# Nanobody substitutions against Enterococcus adenylate kinase

Target sequence (adenylate kinase, possibly a single domain): MRRNTKKAKFFIALVKKYQMSPFYSFEILKEIYLYKVTDREISGLLNALKNDELLETNQKRITRSGRVQYIWKLTEKGMIEYHRLMEL

Starting nanobody, numbered sequentially along the chain: QVQLQESGGGLVQPGGSLRLSCSASGSISNILFMGWYRQALGKQRELVANIMIDGNTSYIDSVKGRFTISRDNAKNMVYLQMNSLKPEDTAVYFCNAHQIIRGRRLTLAQYWGQGTQVTVSS

A model of the two together, with the target as the first chain:
């Protein structure tokens, strides 16, 4: 992916924060302080990274209120892309 | 190839502490992630903590504030300090590493240690 884009900066921040750990989209907001983004923008960035195969979401949970929450995780392709982006 | 060897497991009472160590040897360049996973009897292996080459760490929620992962890059060691241990932490703990392999294109290799038993029981 192109360096210094909103997508690249978002991806780098996600990998630094979560690494191999699964995460929910609702956890991202205040912890990714490099972006002042809405929930809709976060969903769009996650889906773009999924389409690039850098993230995957193949698990979900149902909250006590009955809402479906998707669990996101870094892929092996994502690990390689992170290394490429961070290579100096 | 990278070889990982764990040590420091054992039997401890609830509220006790243990420190796990993982030694990496062999062709150890470009190890992007090192971490600890655990597997309790009858359960799937789960991530516990991970540390990146730049020192950033990540933990699962159930161990935050109790466990600390650290890395000594000069000695190729990764440690897991486990405090305030609970019976639920009883598992075999595995060291894990992800290495970038440089060839005609970049690929990823994953390595596991043999595991070390941690038992938290009165």
């Amino acid at each position: 992916m192109r360096r210094n884009t909103k997508k690249a900066k978002f991806f780098i921040a996600l990998v630094k924060k979560y690494q191999m750990s699964p995460f929910y989209s609702f956890e991202i907001l205040k912890e990714i302080y490099l972006y002042k983004v809405t929930d809709r923008e976060i969903s769009g960035l996650l889906n773009a990274l999924k389409n690039d195969e850098l993230l995957e979401t193949n698990q979900k949970r149902i909250t006590r209120s009955g809402r479906v929450q998707y669990i996101w995780k870094l892929t092996e392709k994502g690990m390689i892309e992170y290394h490429r982006l961070m290579e100096l | 190839q990278v070889q990982l060897q764990e040590s420091g497991g054992g039997l401890v009472q609830p509220g006790g502490s243990l420190r796990l160590s993982c030694s990496a040897s062999g062709s150890i360049s470009n190890i992007l992630f090192m971490g600890w996973y655990r597997q309790a009897l009858g359960k799937q292996r789960e991530l516990v903590a991970n540390i990146m080459i730049d020192g950033n760490t990540s933990y699962i929620d159930s161990v935050k504030g109790r466990f600390t992962i650290s890395r000594d890059n000069a000695k190729n060691m990764v440690y897991l300090q486990m405090n305030s241990l609970k019976p639920e932490d009883t598992a075999v703990y595995f060291c894990n590493a992800h290495q970038i392999i440089r060839g005609r294109r970049l690929t990823l290799a994953q390595y596991w240690g043999q595991g070390t038993q941690v038992t938290v029981s009165s």

All structures and outcomes below were computed predictions, not laboratory measurements.

## CDR2 and the base of CDR3

In step 1, N56S+H98K reduced predicted binding. In CDR2, S56 kept the backbone hydrogen bond to target Q19 and added another, while K98 in CDR3 lay against target M20 and M79 as histidine had. Binder R102 lost its salt bridge to target E87. That loss, or placing a charge beside the methionines, may have outweighed the gains.

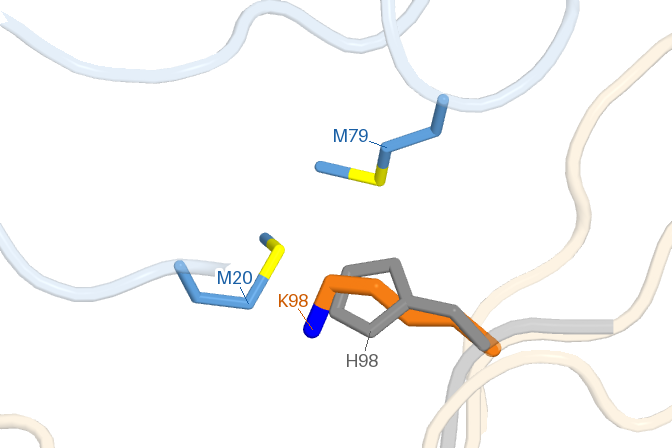
H98K beside target M20 and M79, with the old side chain gray, the new one orange and target residues blue. The close-ups each come from a single predicted structure, whose polar contacts are dashed; the text follows the consensus of the predictions, so the two can differ.

In step 2, N50K+L106I made predicted affinity fall sharply. Binder N50 had hydrogen-bonded to target Q19, and L106 in CDR3 had rested on target I80. The variant could not be placed reliably, so a poor fit of the long, charged lysine was only one possible cause.

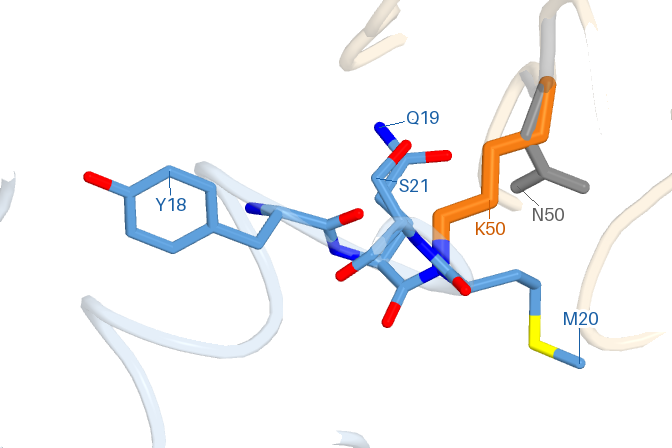
N50K, overlaid on the parent's pose, with target Y18, Q19, M20 and S21.

In step 3, S58T+H98Y improved predicted binding, and the variant became the parent sequence. T58 in CDR2 still touched target Q19 but gave up serine's hydrogen bonds to target Y18 and S21. Y98 retained target M20 and M79. Its larger ring may have covered these methionines better, although neither substitution was tested alone.

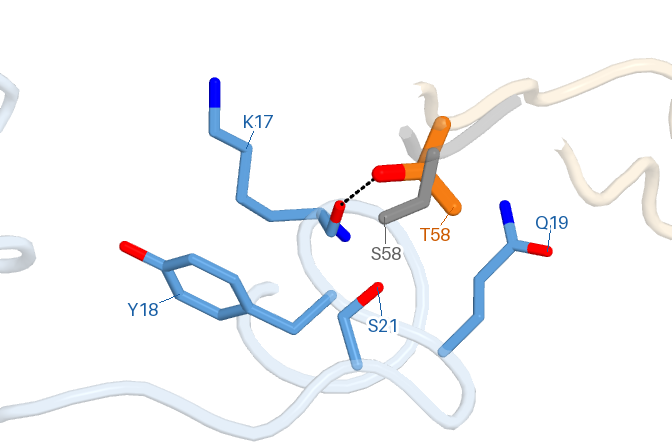
S58T with target K17, Y18, Q19 and S21.

In step 4, N56T+T107H gave a much poorer predicted binder. T56 stayed against target K16 but lost the backbone hydrogen bond to target Q19, while position 107 still only grazed target I80. Binder K64 also approached target K17, so charge repulsion may have compounded the lost bond.

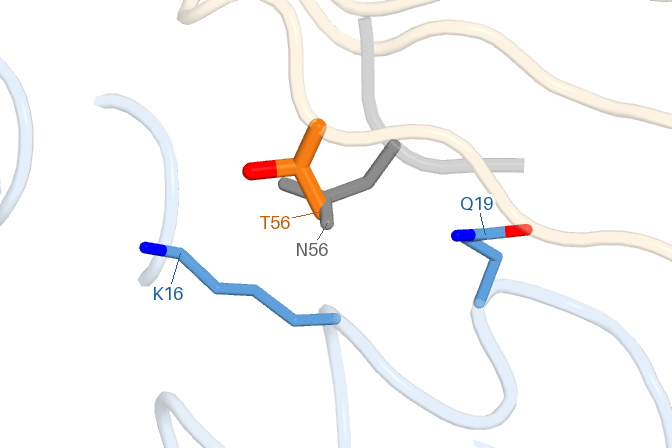
N56T with target K16 and Q19.

## CDR1, CDR3 and the target methionines

In step 5, F33Y+T107S greatly reduced predicted binding. F33 in CDR1 had contacted target Q19, M20 and M79, of which tyrosine kept only M79. Position 107 remained marginal, which suggested that the added hydroxyl at 33 suited this largely nonpolar site poorly.

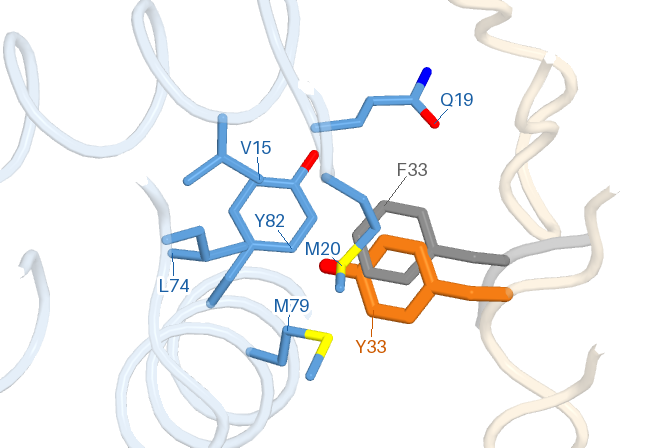
F33Y among target V15, Q19, M20, L74, M79 and Y82.

In step 6, I100R+L106F was predicted to diminish binding severely. Both original CDR3 residues had leaned on target I80, with I100 also reaching target H83. No dependable pose emerged. Added charge or bulk may have disrupted their fit against this helix.

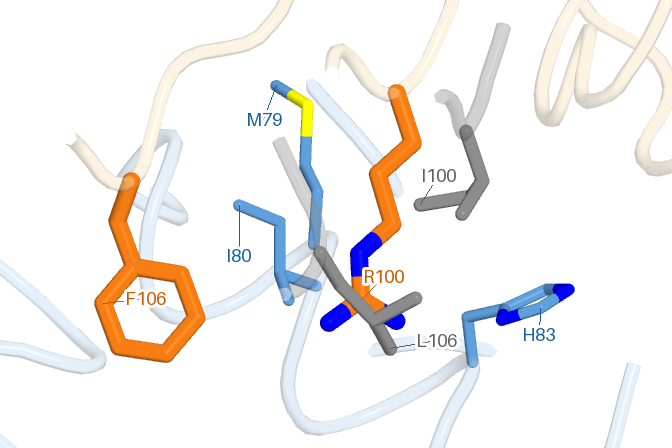
I100R+L106F with target M79, I80 and H83.

In step 7, N56S+Y98E caused a steep fall in predicted affinity. The parent had placed N56 at target K16 and Q19, and Y98 on target M20 and M79, but the variant's position was uncertain. A carboxylate, which is costly to strip of water, was plausibly a poor partner for methionines.

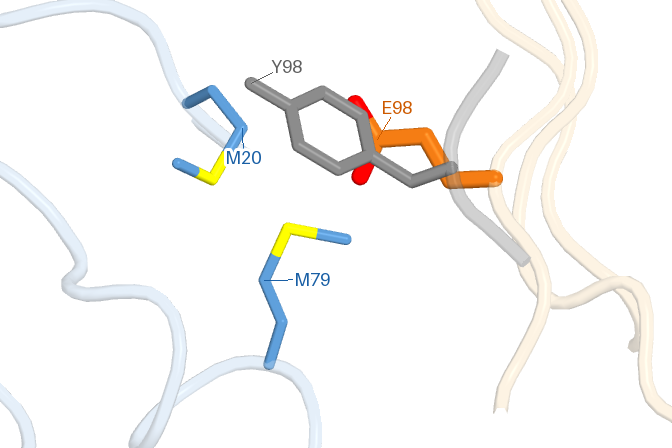
Y98E with target M20 and M79.

In step 8, L32V+R102W produced a far poorer predicted binder. L32 in CDR1 had spanned target M79 and Y82, and R102 had hydrogen-bonded to target H83 and the L88 backbone. Valine's shorter reach and the loss of arginine's bonds could each have mattered, but no reliable complex was available to tell.

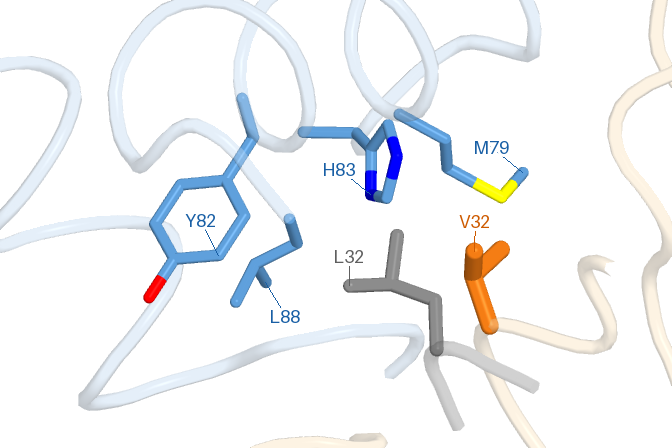
L32V with target M79, Y82, H83 and L88.

In step 9, F33E+Y98R reduced predicted binding drastically. Both aromatic rings had lain on target M20 and M79. Replacing them with charged groups probably removed central hydrophobic packing, though the variant's contacts could not be assigned.

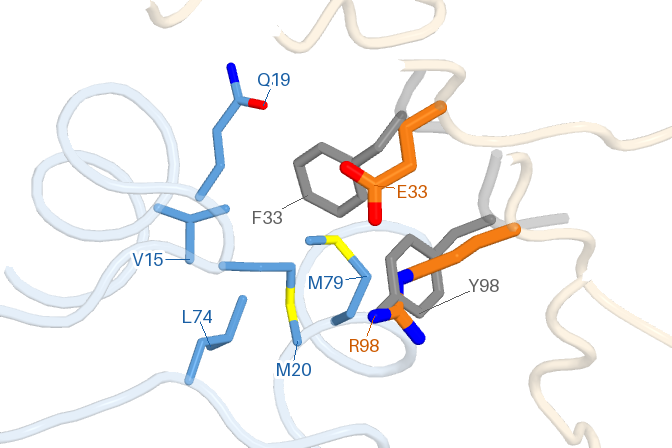
F33E+Y98R with target V15, Q19, M20, L74 and M79.

## CDR2 around target Q19

In step 10, I51V+T107S left predicted binding essentially unchanged, and the parent sequence was retained. Before and after, binder positions 51 and 107 only brushed target Q19 and I80, respectively. The apparent tolerance of T107S pointed to F33Y as the likelier cause of the fall in step 5.

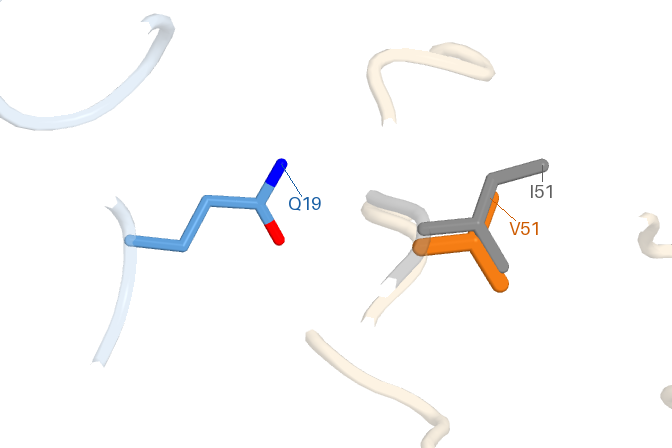
I51V near target Q19.

In step 11, N50P+R102P lowered predicted affinity. P50 touched target Q19 and M20 without asparagine's hydrogen bond, and P102 had no lasting contact in place of arginine's bonds to target H83 and L88. New backbone hydrogen bonds from binder I51 and M52 to target Q19 apparently did not fully compensate.

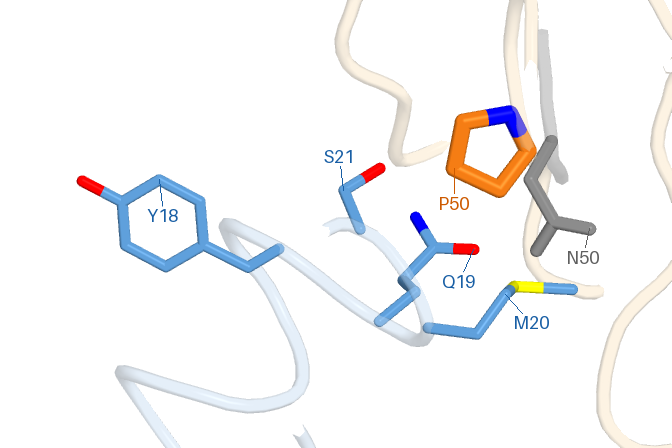
N50P with target Y18, Q19, M20 and S21.

In step 12, N56F+T107Y was predicted to diminish binding greatly. F56 kept target K16 but lost the backbone bond to target Q19, and Y107 only skimmed target E76 and I80. The binder shifted, perhaps to accommodate the rings, and its F33 and N50 lost contact with target M20.

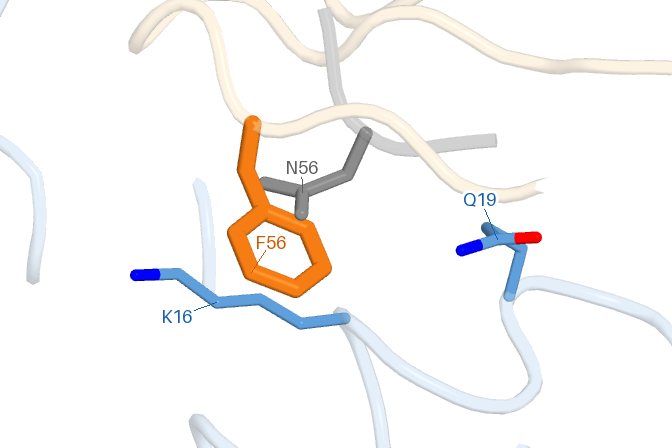
N56F with target K16 and Q19.

## CDR3 along the target's C-terminal helix

In step 13, Y98I+L108Y sharply reduced predicted binding. I98 lost target M20 and scarcely reached M79. Binder L108 had sat against target E76, M79 and I80, whereas tyrosine met only E76. Position 98 may have become too short and position 108 too bulky.

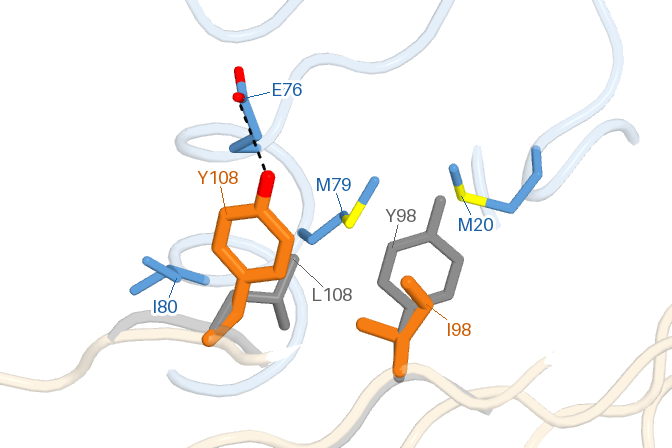
Y98I+L108Y with target M20, E76, M79 and I80.

In step 14, I51V+L108V raised predicted affinity, and both substitutions were carried forward. V108 kept target E76, M79 and I80, while V51 remained peripheral. Binder F33 gained target L74, and binder I100 gained target M79. Because I51V had appeared neutral in step 10, the smaller residue at 108 plausibly let its neighbors settle closer.

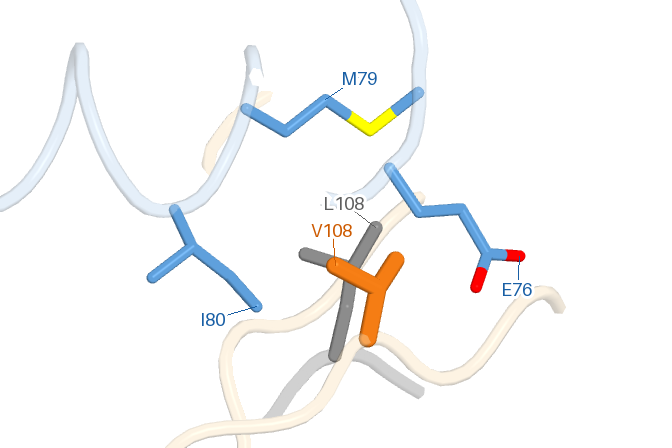
L108V with target E76, M79 and I80.

## The target's Q19 loop and adjoining surface

In step 15, N50V+Y98S yielded a much poorer predicted binder. V50 contacted target Q19 and M20, but its side chain could not replace asparagine's hydrogen bond to Q19. S98 lost target M79 and hardly reached M20. Both the polar bond and the aromatic cover were gone, so their contributions could not be separated.

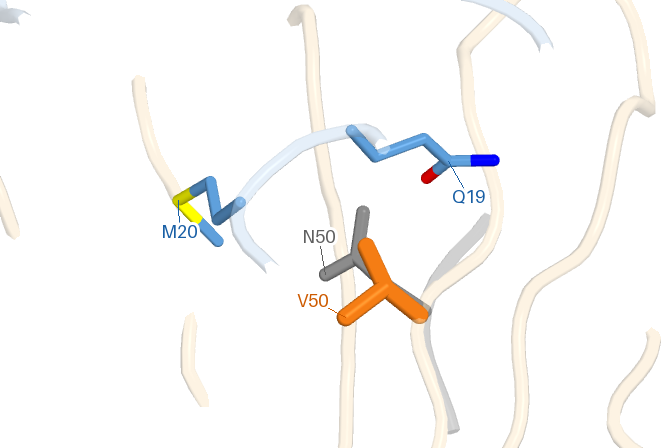
N50V with target Q19 and M20.

In step 16, F33L+R102T made predicted affinity fall steeply. L33 held target Q19 and M20 but lost L74 and M79, and T102 lacked even arginine's faint contact with target E87. New hydrogen bonds from binder D54 and N56 did not offset this, suggesting that leucine was too small to bridge the site.

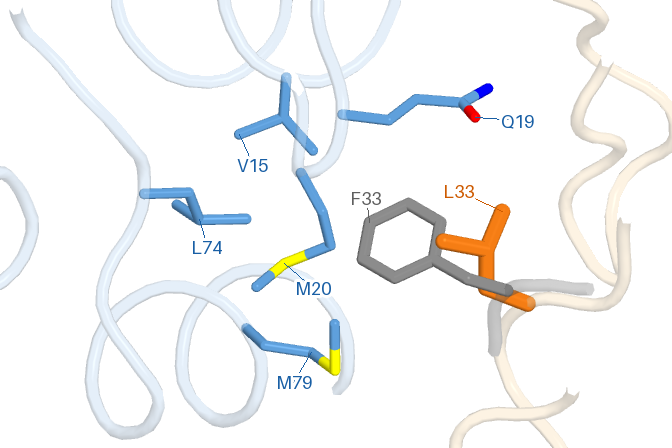
F33L with target V15, Q19, M20, L74 and M79.

In step 17, T58Y+V108H severely reduced predicted binding. In the parent, T58 had hydrogen-bonded to the backbone of target K17, and V108 had fitted against target E76, M79 and I80. Either larger side chain might have caused crowding, but the modelled complex was too uncertain to show it.

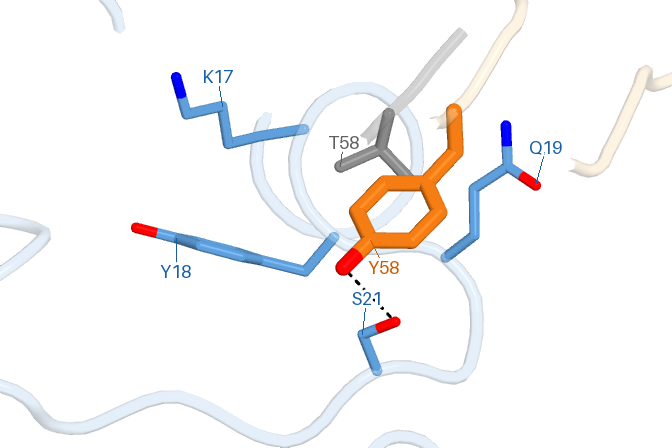
T58Y with target K17, Y18, Q19 and S21.

In step 18, F33Y+Y98K gave a far poorer predicted binder. Y33 lost target L74, although both new residues still met target M20 and M79. Binder L32 and I100 lost target M79, and L32 also left target Y82. As in earlier steps, added polarity seemed to unsettle this hydrophobic patch.

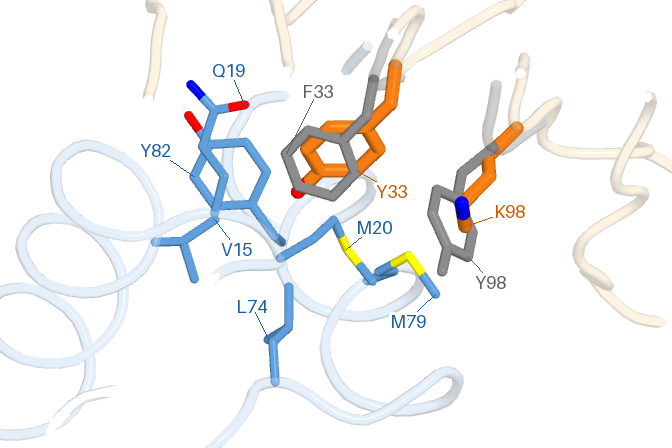
F33Y+Y98K with target V15, Q19, M20, L74, M79 and Y82.

In step 19, V51T+I53S was predicted to boost binding, and the variant became the parent sequence. T51 formed a backbone hydrogen bond to target Q19, which valine had only grazed. Binder F33 gained target V15, and binder N50 added packing against target Q19. Position 53 had no persistent contact before or after, so either substitution may have acted by subtly reshaping CDR2.

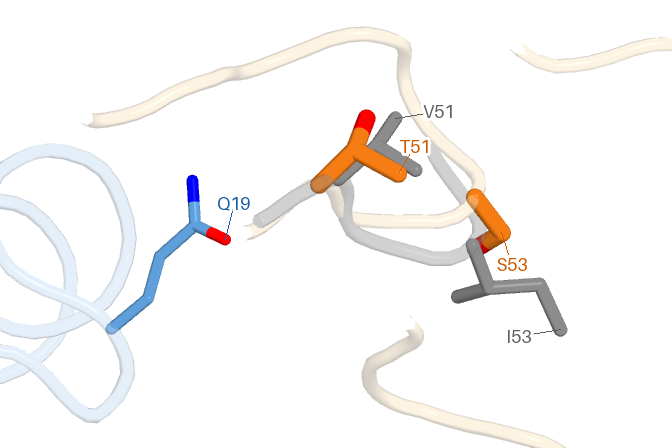
V51T+I53S near target Q19.

## The complete interface

The best design came from step 19 and carried I51T+I53S+S58T+H98Y+L108V relative to the start. It was a far better predicted binder than the starting nanobody, and its interface was modelled with confidence.

Final sequence: QVQLQESGGGLVQPGGSLRLSCSASGSISNILFMGWYRQALGKQRELVANTMSDGNTTYIDSVKGRFTISRDNAKNMVYLQMNSLKPEDTAVYFCNAYQIIRGRRLTVAQYWGQGTQVTVSS

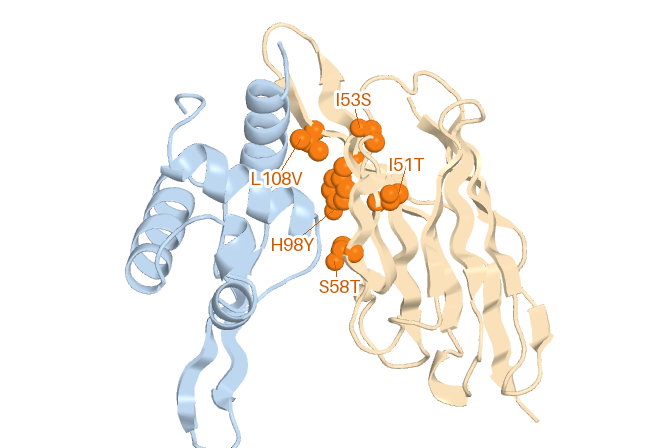
The final complex, with the target pale blue, the binder pale orange and side chains that differ from the start as orange spheres.

The predictions favored hydrophobic cover for target M20, M79 and I80. The preferred binder residues were phenylalanine at 33, tyrosine at 98 and a compact valine at 108, supported by the aliphatic L32, I100 and L106. Around target Q19, they favored small, neutral polar residues in CDR2: binder N50 hydrogen-bonded to it, T51 and N56 added backbone bonds, and T58 reached the backbone of target K17. At the edge, binder R102 paired with target E87.

Since substitutions were always paired, preferences at single positions remained inferences. With that caveat, the predictions argued against charge at binder positions 33, 98 or 100, tyrosine or leucine at 33, short side chains at 98, rings at 56, 58 or 108, and any loss of the hydrogen bond from binder N50 to target Q19.